Designing an antibody against a TfoX N-terminal domain-containing protein

The target is a TfoX N-terminal domain-containing protein from Maritalea myrionectae.

Target sequence: MGKSTRVEIPDQQLAAFDHLVERFADIERKGKTSPYTSVNGHMFSLLGKDGVLGIRLSKADQATFRAQYESGDFIQHGAVMRDYVKVPDDLLLDITAMVPWFEKSHQHAQSLKPK

Starting antibody Fv, with each chain numbered sequentially: VH: EVQLQESGPSLVKPSQTLSLTCSVTGDSIDDDLWSWIRKFPGNKLEYMGYILDEELTDYHPSLKSRISITRDTSKNQYYLQLNSVTTEDTATYYCARAPPFYWGQGTSVTVSS VL: DIVLTQSPATLSVTPGDSVSLSCRASQSFESPLHWYQQKSHESPRLLIKYVSELASGIPSRFSGSGSGTDFTLSINSVETEDFGMYFCQQNIDFLSTFGGGTKLEIK

Modelled complex:
């Protein structure tokens, strides 16, 4: 067994996330090893090292999302991310379908009291 | 096997900056979430904050105005800086890897004139 | 954010007694709740992870249960090495919080 191999985000999911964020002029993708987005100090999306995207949504939008997609808790680094839904891989790769959900996530975070 | 070792001063004067180092061996610090936690003399634990990467950090609300957690991946170390300390910052300081936490040995810090 | 309230603050028992330690959350969650033991001059030791999963090397007299806002650590037949501090911990949104602790001491 050789040296421990560092886990890296799969290229396809990283490219899809970058393309998604690029659709929004007022959103900057941050993070080097864990890509994420935030507004007013509230993180609202995070791409995990496992290539799973989570987005933060209002309670109502969480319910609508889970009616359309199989989504469990979004867990990263041993933590359950409150109000996040897991984005299925096929949704992440479908930018036309994903853009409205990302906008809902952004709008929800904008509605929170700035930190 | 992962090992975490805290180092830094054991005595700091009020109003000074407390600076601690966590040296990690057996794994890379850019692969997980790394935390600082402290235990006060009354046996109360306080989660101070974490670093996941240079842009993804956060802190306990009561500490945000004076705390900084940073890392140097080339040295496999991460750091705590706590500004403007008072005697209420006297505690044992632990570094820890991702919950459920894997703890370092702890380093005792006294803030006193 | 999420406040964890542990009770009782101190629990005085005789070795051989069975005890339950309470951890109550200010908000309901399905998230990981963990239990640690800390003896004098030692680092905290993980006992129970994810509410009910016994950590490696921990005696079977320890068990965890609960859901929602109410969580319990149980020790069946306390032994002399079990005296010390017990903390619950939650990790929602990367910023963990700890309960205030329960001191288990000899009667």
């Amino acid at each position: 067994m050789g040296k421990s191999t560092r886990v890296e985000i799969p290229d396809q999911q990283l490219a899809a996330f970058d393309h998604l964020v690029e659709r929004f002029a007022d959103i900057e993708r941050k993070g080097k090893t864990s890509p994420y987005t935030s507004v007013n100090g509230h993180m609202f999306s995070l791409l995990g090292k496992d290539g799973v995207l989570g987005i933060r949504l209002s309670k109502a939008d969480q319910a609508t999302f889970r009616a359309q997609y199989e989504s469990g808790d979004f867990i990263q680094h041993g933590a359950v991310m409150r109000d996040y839904v897991k984005v299925p891989d096929d949704l992440l790769l479908d930018i036309t379908a994903m853009v409205p959900w990302f906008e809902k996530s952004h709008q929800h975070a904008q509605s929170l009291k700035p930190k | 096997e992962v090992q975490l070792q805290e180092s830094g001063p054991s005595l700091v004067k009020p109003s000074q900056t407390l600076s601690l180092t966590c040296s990690v061996t057996g794994d890379s610090i850019d692969d997980d979430l790394w935390s600082w936690i402290r235990k006060f003399p009354g046996n109360k634990l306080e989660y101070m904050g974490y670093i996941l990467d240079e842009e993804l950090t956060d802190y306990h609300p009561s500490l945000k105005s004076r705390i900084s957690i940073t890392r140097d991946t080339s040295k496999n170390q991460y750091y705590l800086q706590l500004n403007s300390v008072t005697t209420e910052d006297t505690a044992t300081y632990y570094c820890a890897r991702a919950p459920p936490f894997y703890w370092g040995q702890g380093t005792s810090v006294t803030v006193s004139s | 954010d999420i406040v964890l309230t542990q009770s009782p603050a101190t629990l005085s028992v005789t070795p051989g007694d069975s005890v339950s330690l309470s951890c109550r959350a200010s908000q309901s969650f399905e998230s990981p709740l963990h239990w640690y033991q800390q003896k004098s001059h030692e680092s905290p030791r993980l006992l129970i992870k994810y509410v009910s999963e016994l950590a490696s090397g921990i005696p079977s007299r320890f068990s965890g249960s609960g859901s929602g806002t109410d969580f319990t650590l149980s020790i069946n037949s306390v032994e002399t090495e079990d005296f010390g501090m017990y903390f619950c911990q939650q990790n929602i949104d990367f910023l963990s919080t700890f309960g205030g602790g329960t001191k288990l001491e000899i009667k």

All structures and binding changes here are computed predictions, and none has been confirmed by measurement.

What does heavy D53M do to the starting design? Result: it is disfavored by the calculation. Asp53, in CDR-H2, hydrogen-bonds to the backbone of target Lys32, Thr33 and Ser34. Methionine rests against target Ser34 and Tyr36 but gives up those bonds, so this loop probably needs a polar partner.

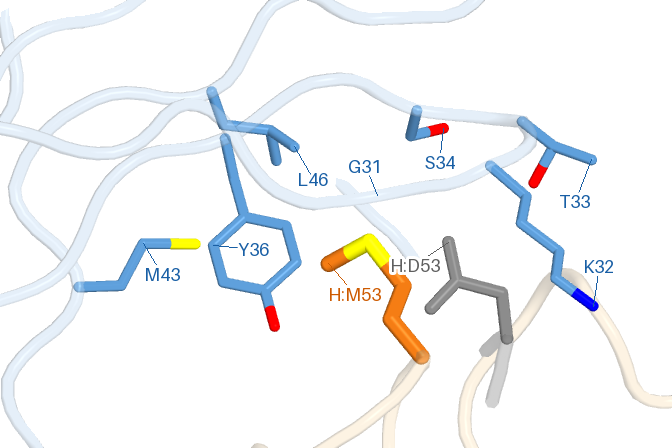
Heavy D53M near target Lys32 to Ser34, with the old side chain gray, the new one orange and target residues blue. The close-ups each come from a single predicted structure, whose polar contacts are dashed; a bond that most other predictions lack is treated as absent in the text.

How does light N91F fare? Result: it is expected to help, and becomes the current lead. In CDR-L3, phenylalanine trades asparagine's hydrogen bond to the target Gly78 backbone for nonpolar contact there, while still meeting target Ala79 and bonding backbone to backbone with Val80. The ring's broader surface may outweigh the lost bond.

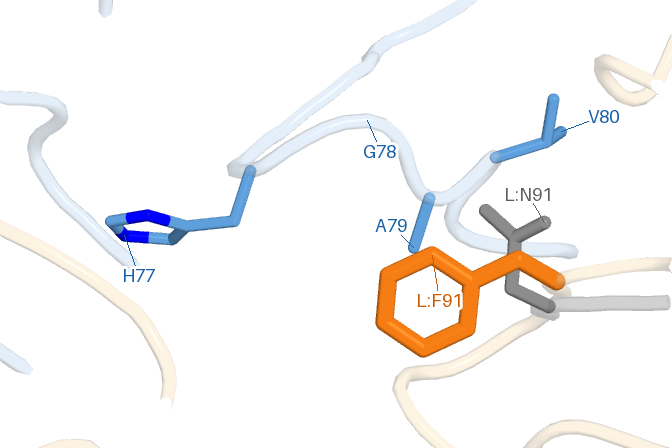
Light N91F beside target Gly78, Ala79 and Val80.

Does heavy L56W suit this lead? Result: the calculation strongly disfavors it. Leu56, in CDR-H2, lies against target Tyr36 and Met43, and tryptophan also reaches target Leu46. However, heavy Leu52 and Asp53 lose contact with target Ser34 and Gly31 respectively, suggesting that the ring, placed this way, unsettles its neighbors.

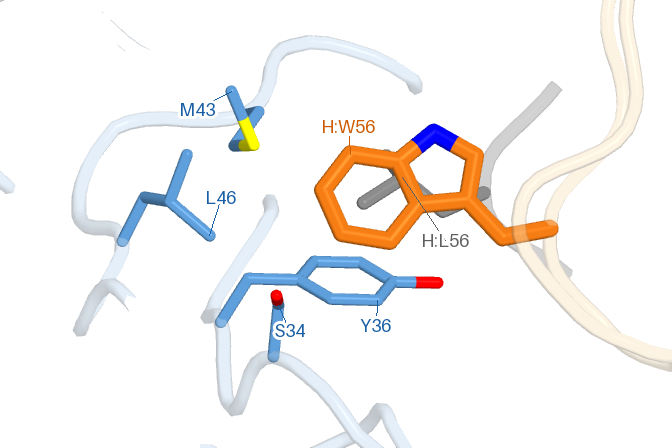
Heavy L56W among target Tyr36, Met43 and Leu46.

What if heavy D30E accompanies heavy L56W? Result: the pair is expected to hurt badly. Tryptophan again reaches target Leu46 as its neighbors lose contacts. In CDR-H1, Glu30 drops aspartate's salt bridge to target Arg6 and only grazes target Thr33 and Lys49.

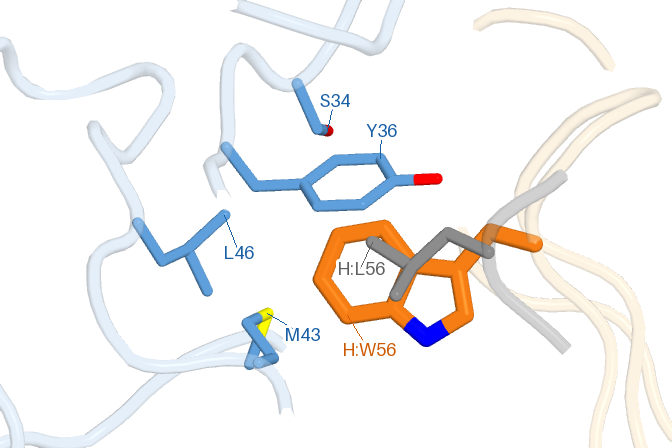
Heavy L56W with target Ser34, Tyr36, Met43 and Leu46.

And heavy D30E with light F91S? Result: this variant is favored and becomes the current lead. Here Glu30 keeps the salt bridge to target Arg6, lies along that residue and adds a backbone hydrogen bond to target Lys49. Ser91's small polar side chain restores the bond to target Gly78. Either replacement, or both, could account for the gain.

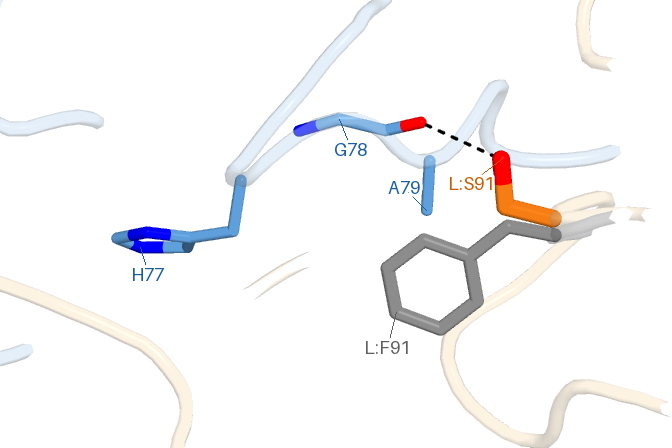
Light F91S beside target His77, Gly78 and Ala79.

What happens with heavy A98F? Result: a large loss is predicted. Ala98, in CDR-H3, touches target His77, whereas phenylalanine meets target Ala79 instead. Heavy Ser28, Glu30 and Asp31 also lose contacts, so the rigid ring may shift how the heavy chain sits.

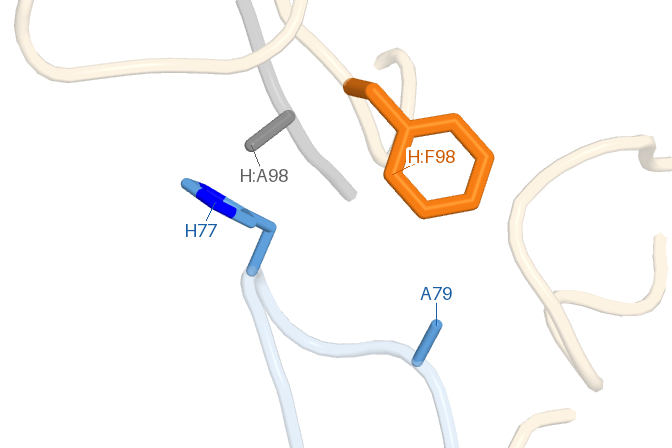
Heavy A98F near target His77 and Ala79.

How does heavy L56W behave alongside heavy Glu30 and light Ser91? Result: it is strongly disfavored. Tryptophan once more adds target Leu46 to leucine's contacts, while heavy Leu52 loses both its contact and its backbone hydrogen bond with target Ser34. Covering more nonpolar surface apparently does not repay that disturbance.

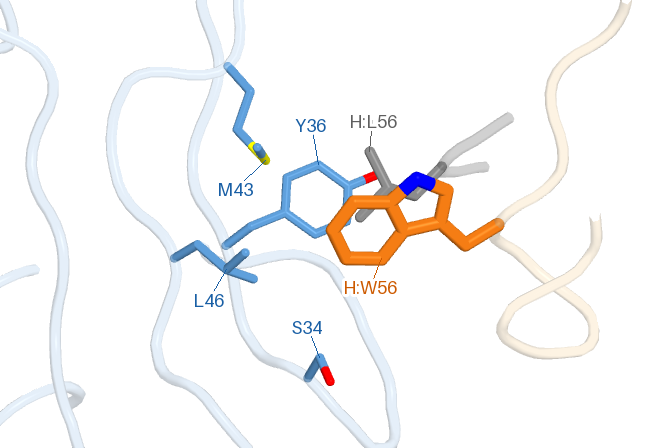
Heavy L56W against target Tyr36, Met43 and Leu46, near Ser34.

What about heavy D27S, L56W and P99F together? Result: the calculation favors the trio, which becomes the current lead. Asp27 only brushed target Thr5, while Ser27 makes a backbone hydrogen bond to target Ser4. Pro99 touched target Gly78, while Phe99 spans target His77 to Ala79 and bonds backbone to backbone with His77, plausibly helped by the amide hydrogen that proline lacks.

Trp56 keeps target Tyr36 and Met43 but now meets Ser38 instead of Leu46. Its companions may let it settle differently, though no single replacement can take the credit.

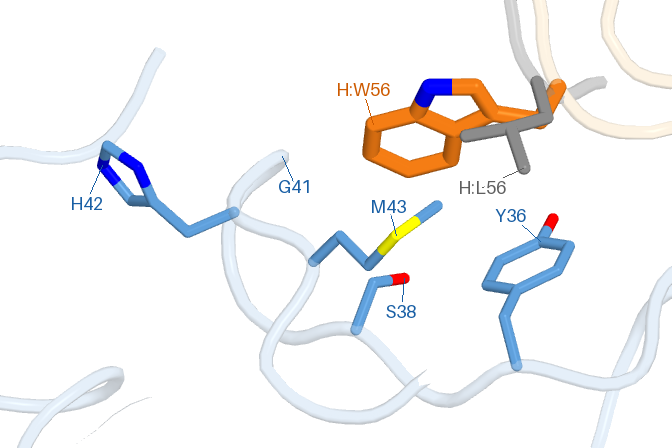
Heavy L56W beside target Tyr36, Ser38 and Met43.

How do heavy L33I, light S91L and light D93T fare together? Result: they are expected to hurt. Ile33 touches target His77 as leucine did, but Leu91 loses serine's bonds to target Gly78 and Val80. Uncharged Thr93 touches target Met81 while giving up aspartate's salt bridge to target Arg82 and backbone bond to Val80. Losing these polar links is a likely cause.

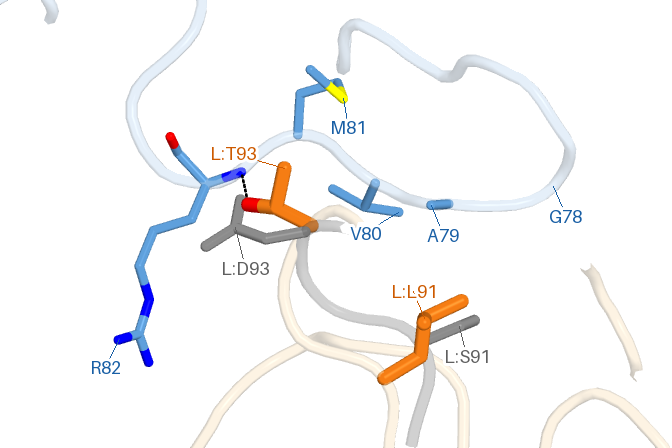
Light D93T and S91L along target Gly78 to Arg82.

What comes of heavy E30D with heavy D53Y? Result: the calculation comes down heavily against them. The shorter Asp30 loses target Arg6 and Lys49. Tyr53 meets target Ser34, Tyr36 and Leu46 and hydrogen-bonds to His77, but abandons aspartate's bonds to the target loop backbone. As with methionine, new contacts seem a poor substitute, although position 30 may share the blame.

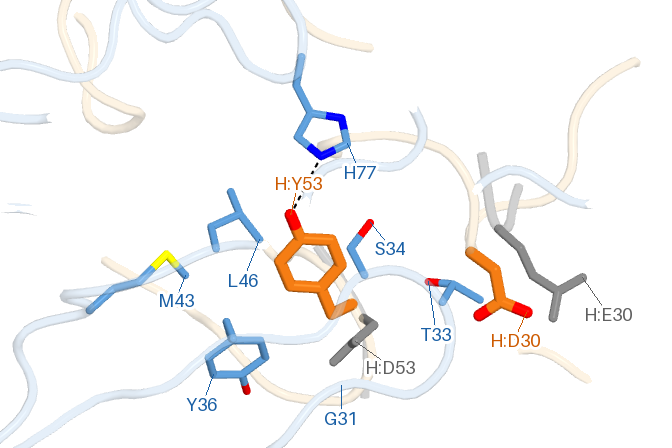
Heavy D53Y and E30D with target Thr33, Ser34, Tyr36 and His77.

What about heavy F99Y with light F94L? Result: this variant is strongly disfavored. Tyr99 loses the backbone bond to target His77 and the contact with Ala79. Light Phe94 touched target Leu46, Gln76, His77, Ala79 and Met81, and leucine retains only Met81. That hollow probably needs a broad ring, though neither replacement is tested alone.

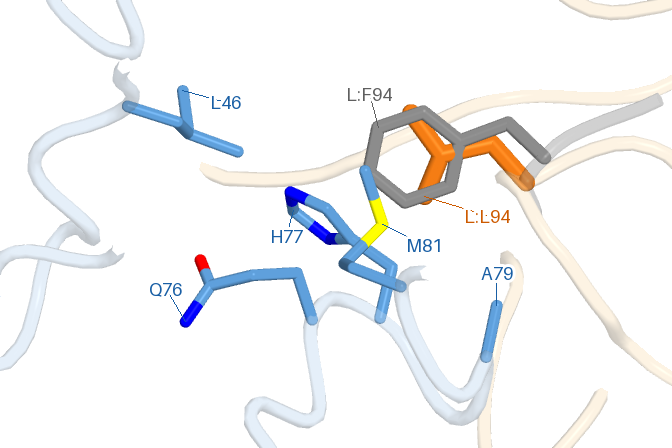
Light F94L among target Leu46, Gln76, His77, Ala79 and Met81.

How does the lead respond to heavy G26N, heavy L33R and light S91N? Result: they are expected to hurt considerably. Asn91 reproduces serine's contacts, so suspicion falls on the heavy replacements. Asn26 loses glycine's backbone bond to target Ser4. Arg33 adds a bond to the target His77 backbone, but heavy Phe99 loses its own bond there and light Phe94 loses that residue too, possibly through crowding.

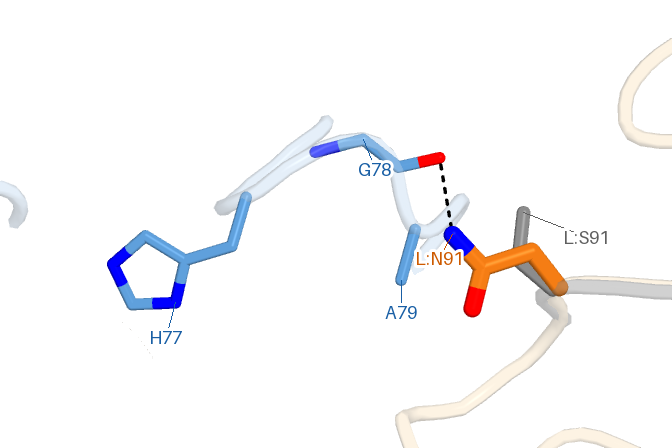
Light S91N next to target His77, Gly78 and Ala79.

Do heavy S28R and heavy A98L change anything? Result: the calculation is about neutral, so the lead stays. Arg28 still touches target Arg6 and gains a salt bridge to target Glu8, but brings like charges together, and heavy Glu30 loses its bridge to Arg6. Leu98 meets target His77 more firmly than alanine. Gains and losses may cancel.

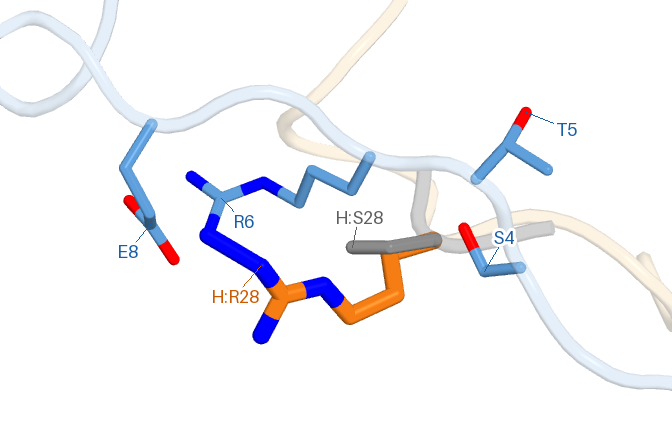
Heavy S28R near target Arg6 and Glu8.

What follows from heavy L52V with heavy D58W? Result: the pair is strongly disfavored. In CDR-H2, the shorter Val52 loses leucine's contact with target Ser34 and only skims Thr33 and His77. Trp58 forfeits aspartate's salt bridge to target Lys115 and finds no lasting partner. Both losses may matter.

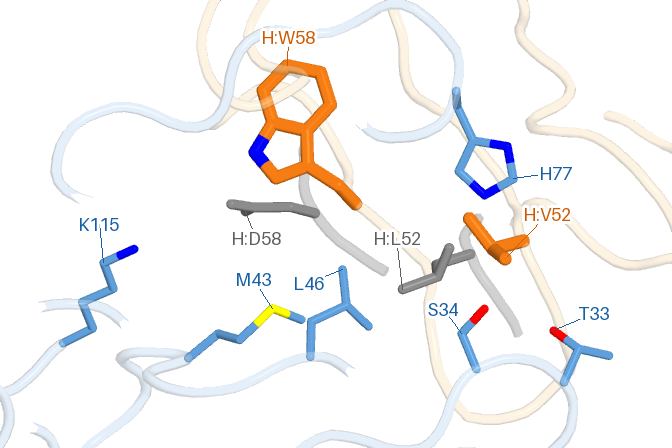
Heavy L52V and D58W with target Thr33, Ser34, His77 and Lys115.

And heavy D58Q on its own? Result: it is expected to hurt substantially. Glutamine is polar but uncharged, and it too loses target Lys115 with nothing steady in return. Heavy Glu30's bridge to target Arg6 also disappears. Both variants at position 58 point to a need for negative charge.

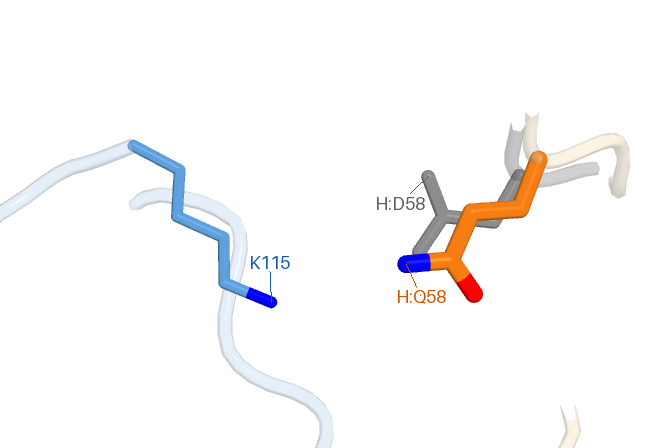
Heavy D58Q near target Lys115.

The best design overall carries heavy D27S, D30E, L56W and P99F, plus light N91S. The calculation favors it strongly over the start and is confident in its modelled interface.

Its sequence: VH: EVQLQESGPSLVKPSQTLSLTCSVTGSSIEDDLWSWIRKFPGNKLEYMGYILDEEWTDYHPSLKSRISITRDTSKNQYYLQLNSVTTEDTATYYCARAFPFYWGQGTSVTVSS VL: DIVLTQSPATLSVTPGDSVSLSCRASQSFESPLHWYQQKSHESPRLLIKYVSELASGIPSRFSGSGSGTDFTLSINSVETEDFGMYFCQQSIDFLSTFGGGTKLEIK

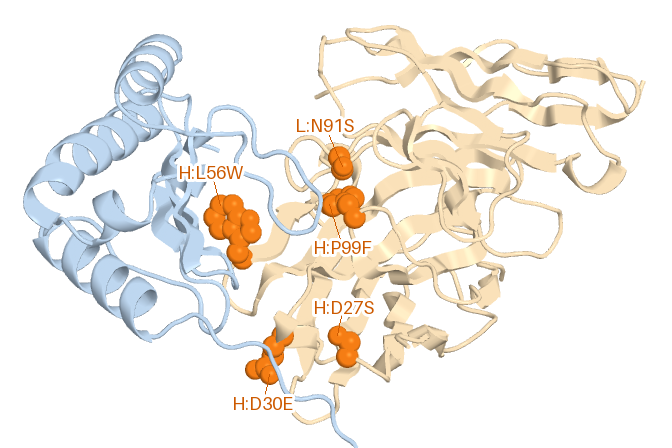
The final complex, with the target pale blue, the antibody pale orange and side chains that differ from the start as orange spheres.

So what does this target want? The predictions favor acidic side chains facing its basic residues: heavy Glu30 at target Arg6, heavy Asp58 at target Lys115 and light Asp93 at target Arg82. They also favor partners for its exposed backbone, with heavy Asp53 at target Lys32 to Ser34, and small heavy Gly26 and Ser27 at target Ser4.

Along target Gln76 to Met81, they favor aromatic rings at heavy 99 and light 94, and a residue at light 91 that keeps the backbone bond to target Val80, as serine and phenylalanine do. Heavy Leu33 and Leu52 supply nonpolar contact with target His77 and Ser34. Heavy Trp56 is favored only in company with heavy Ser27 and Phe99, where it meets target Ser38 instead of Leu46.

The predictions argue against removing the acids, replacing heavy Asp53 with bulkier uncharged residues, putting phenylalanine at heavy 98 and, less certainly, shrinking heavy 52 or light 94. Extra contact tends to be disfavored when it costs neighboring residues their hold on the target.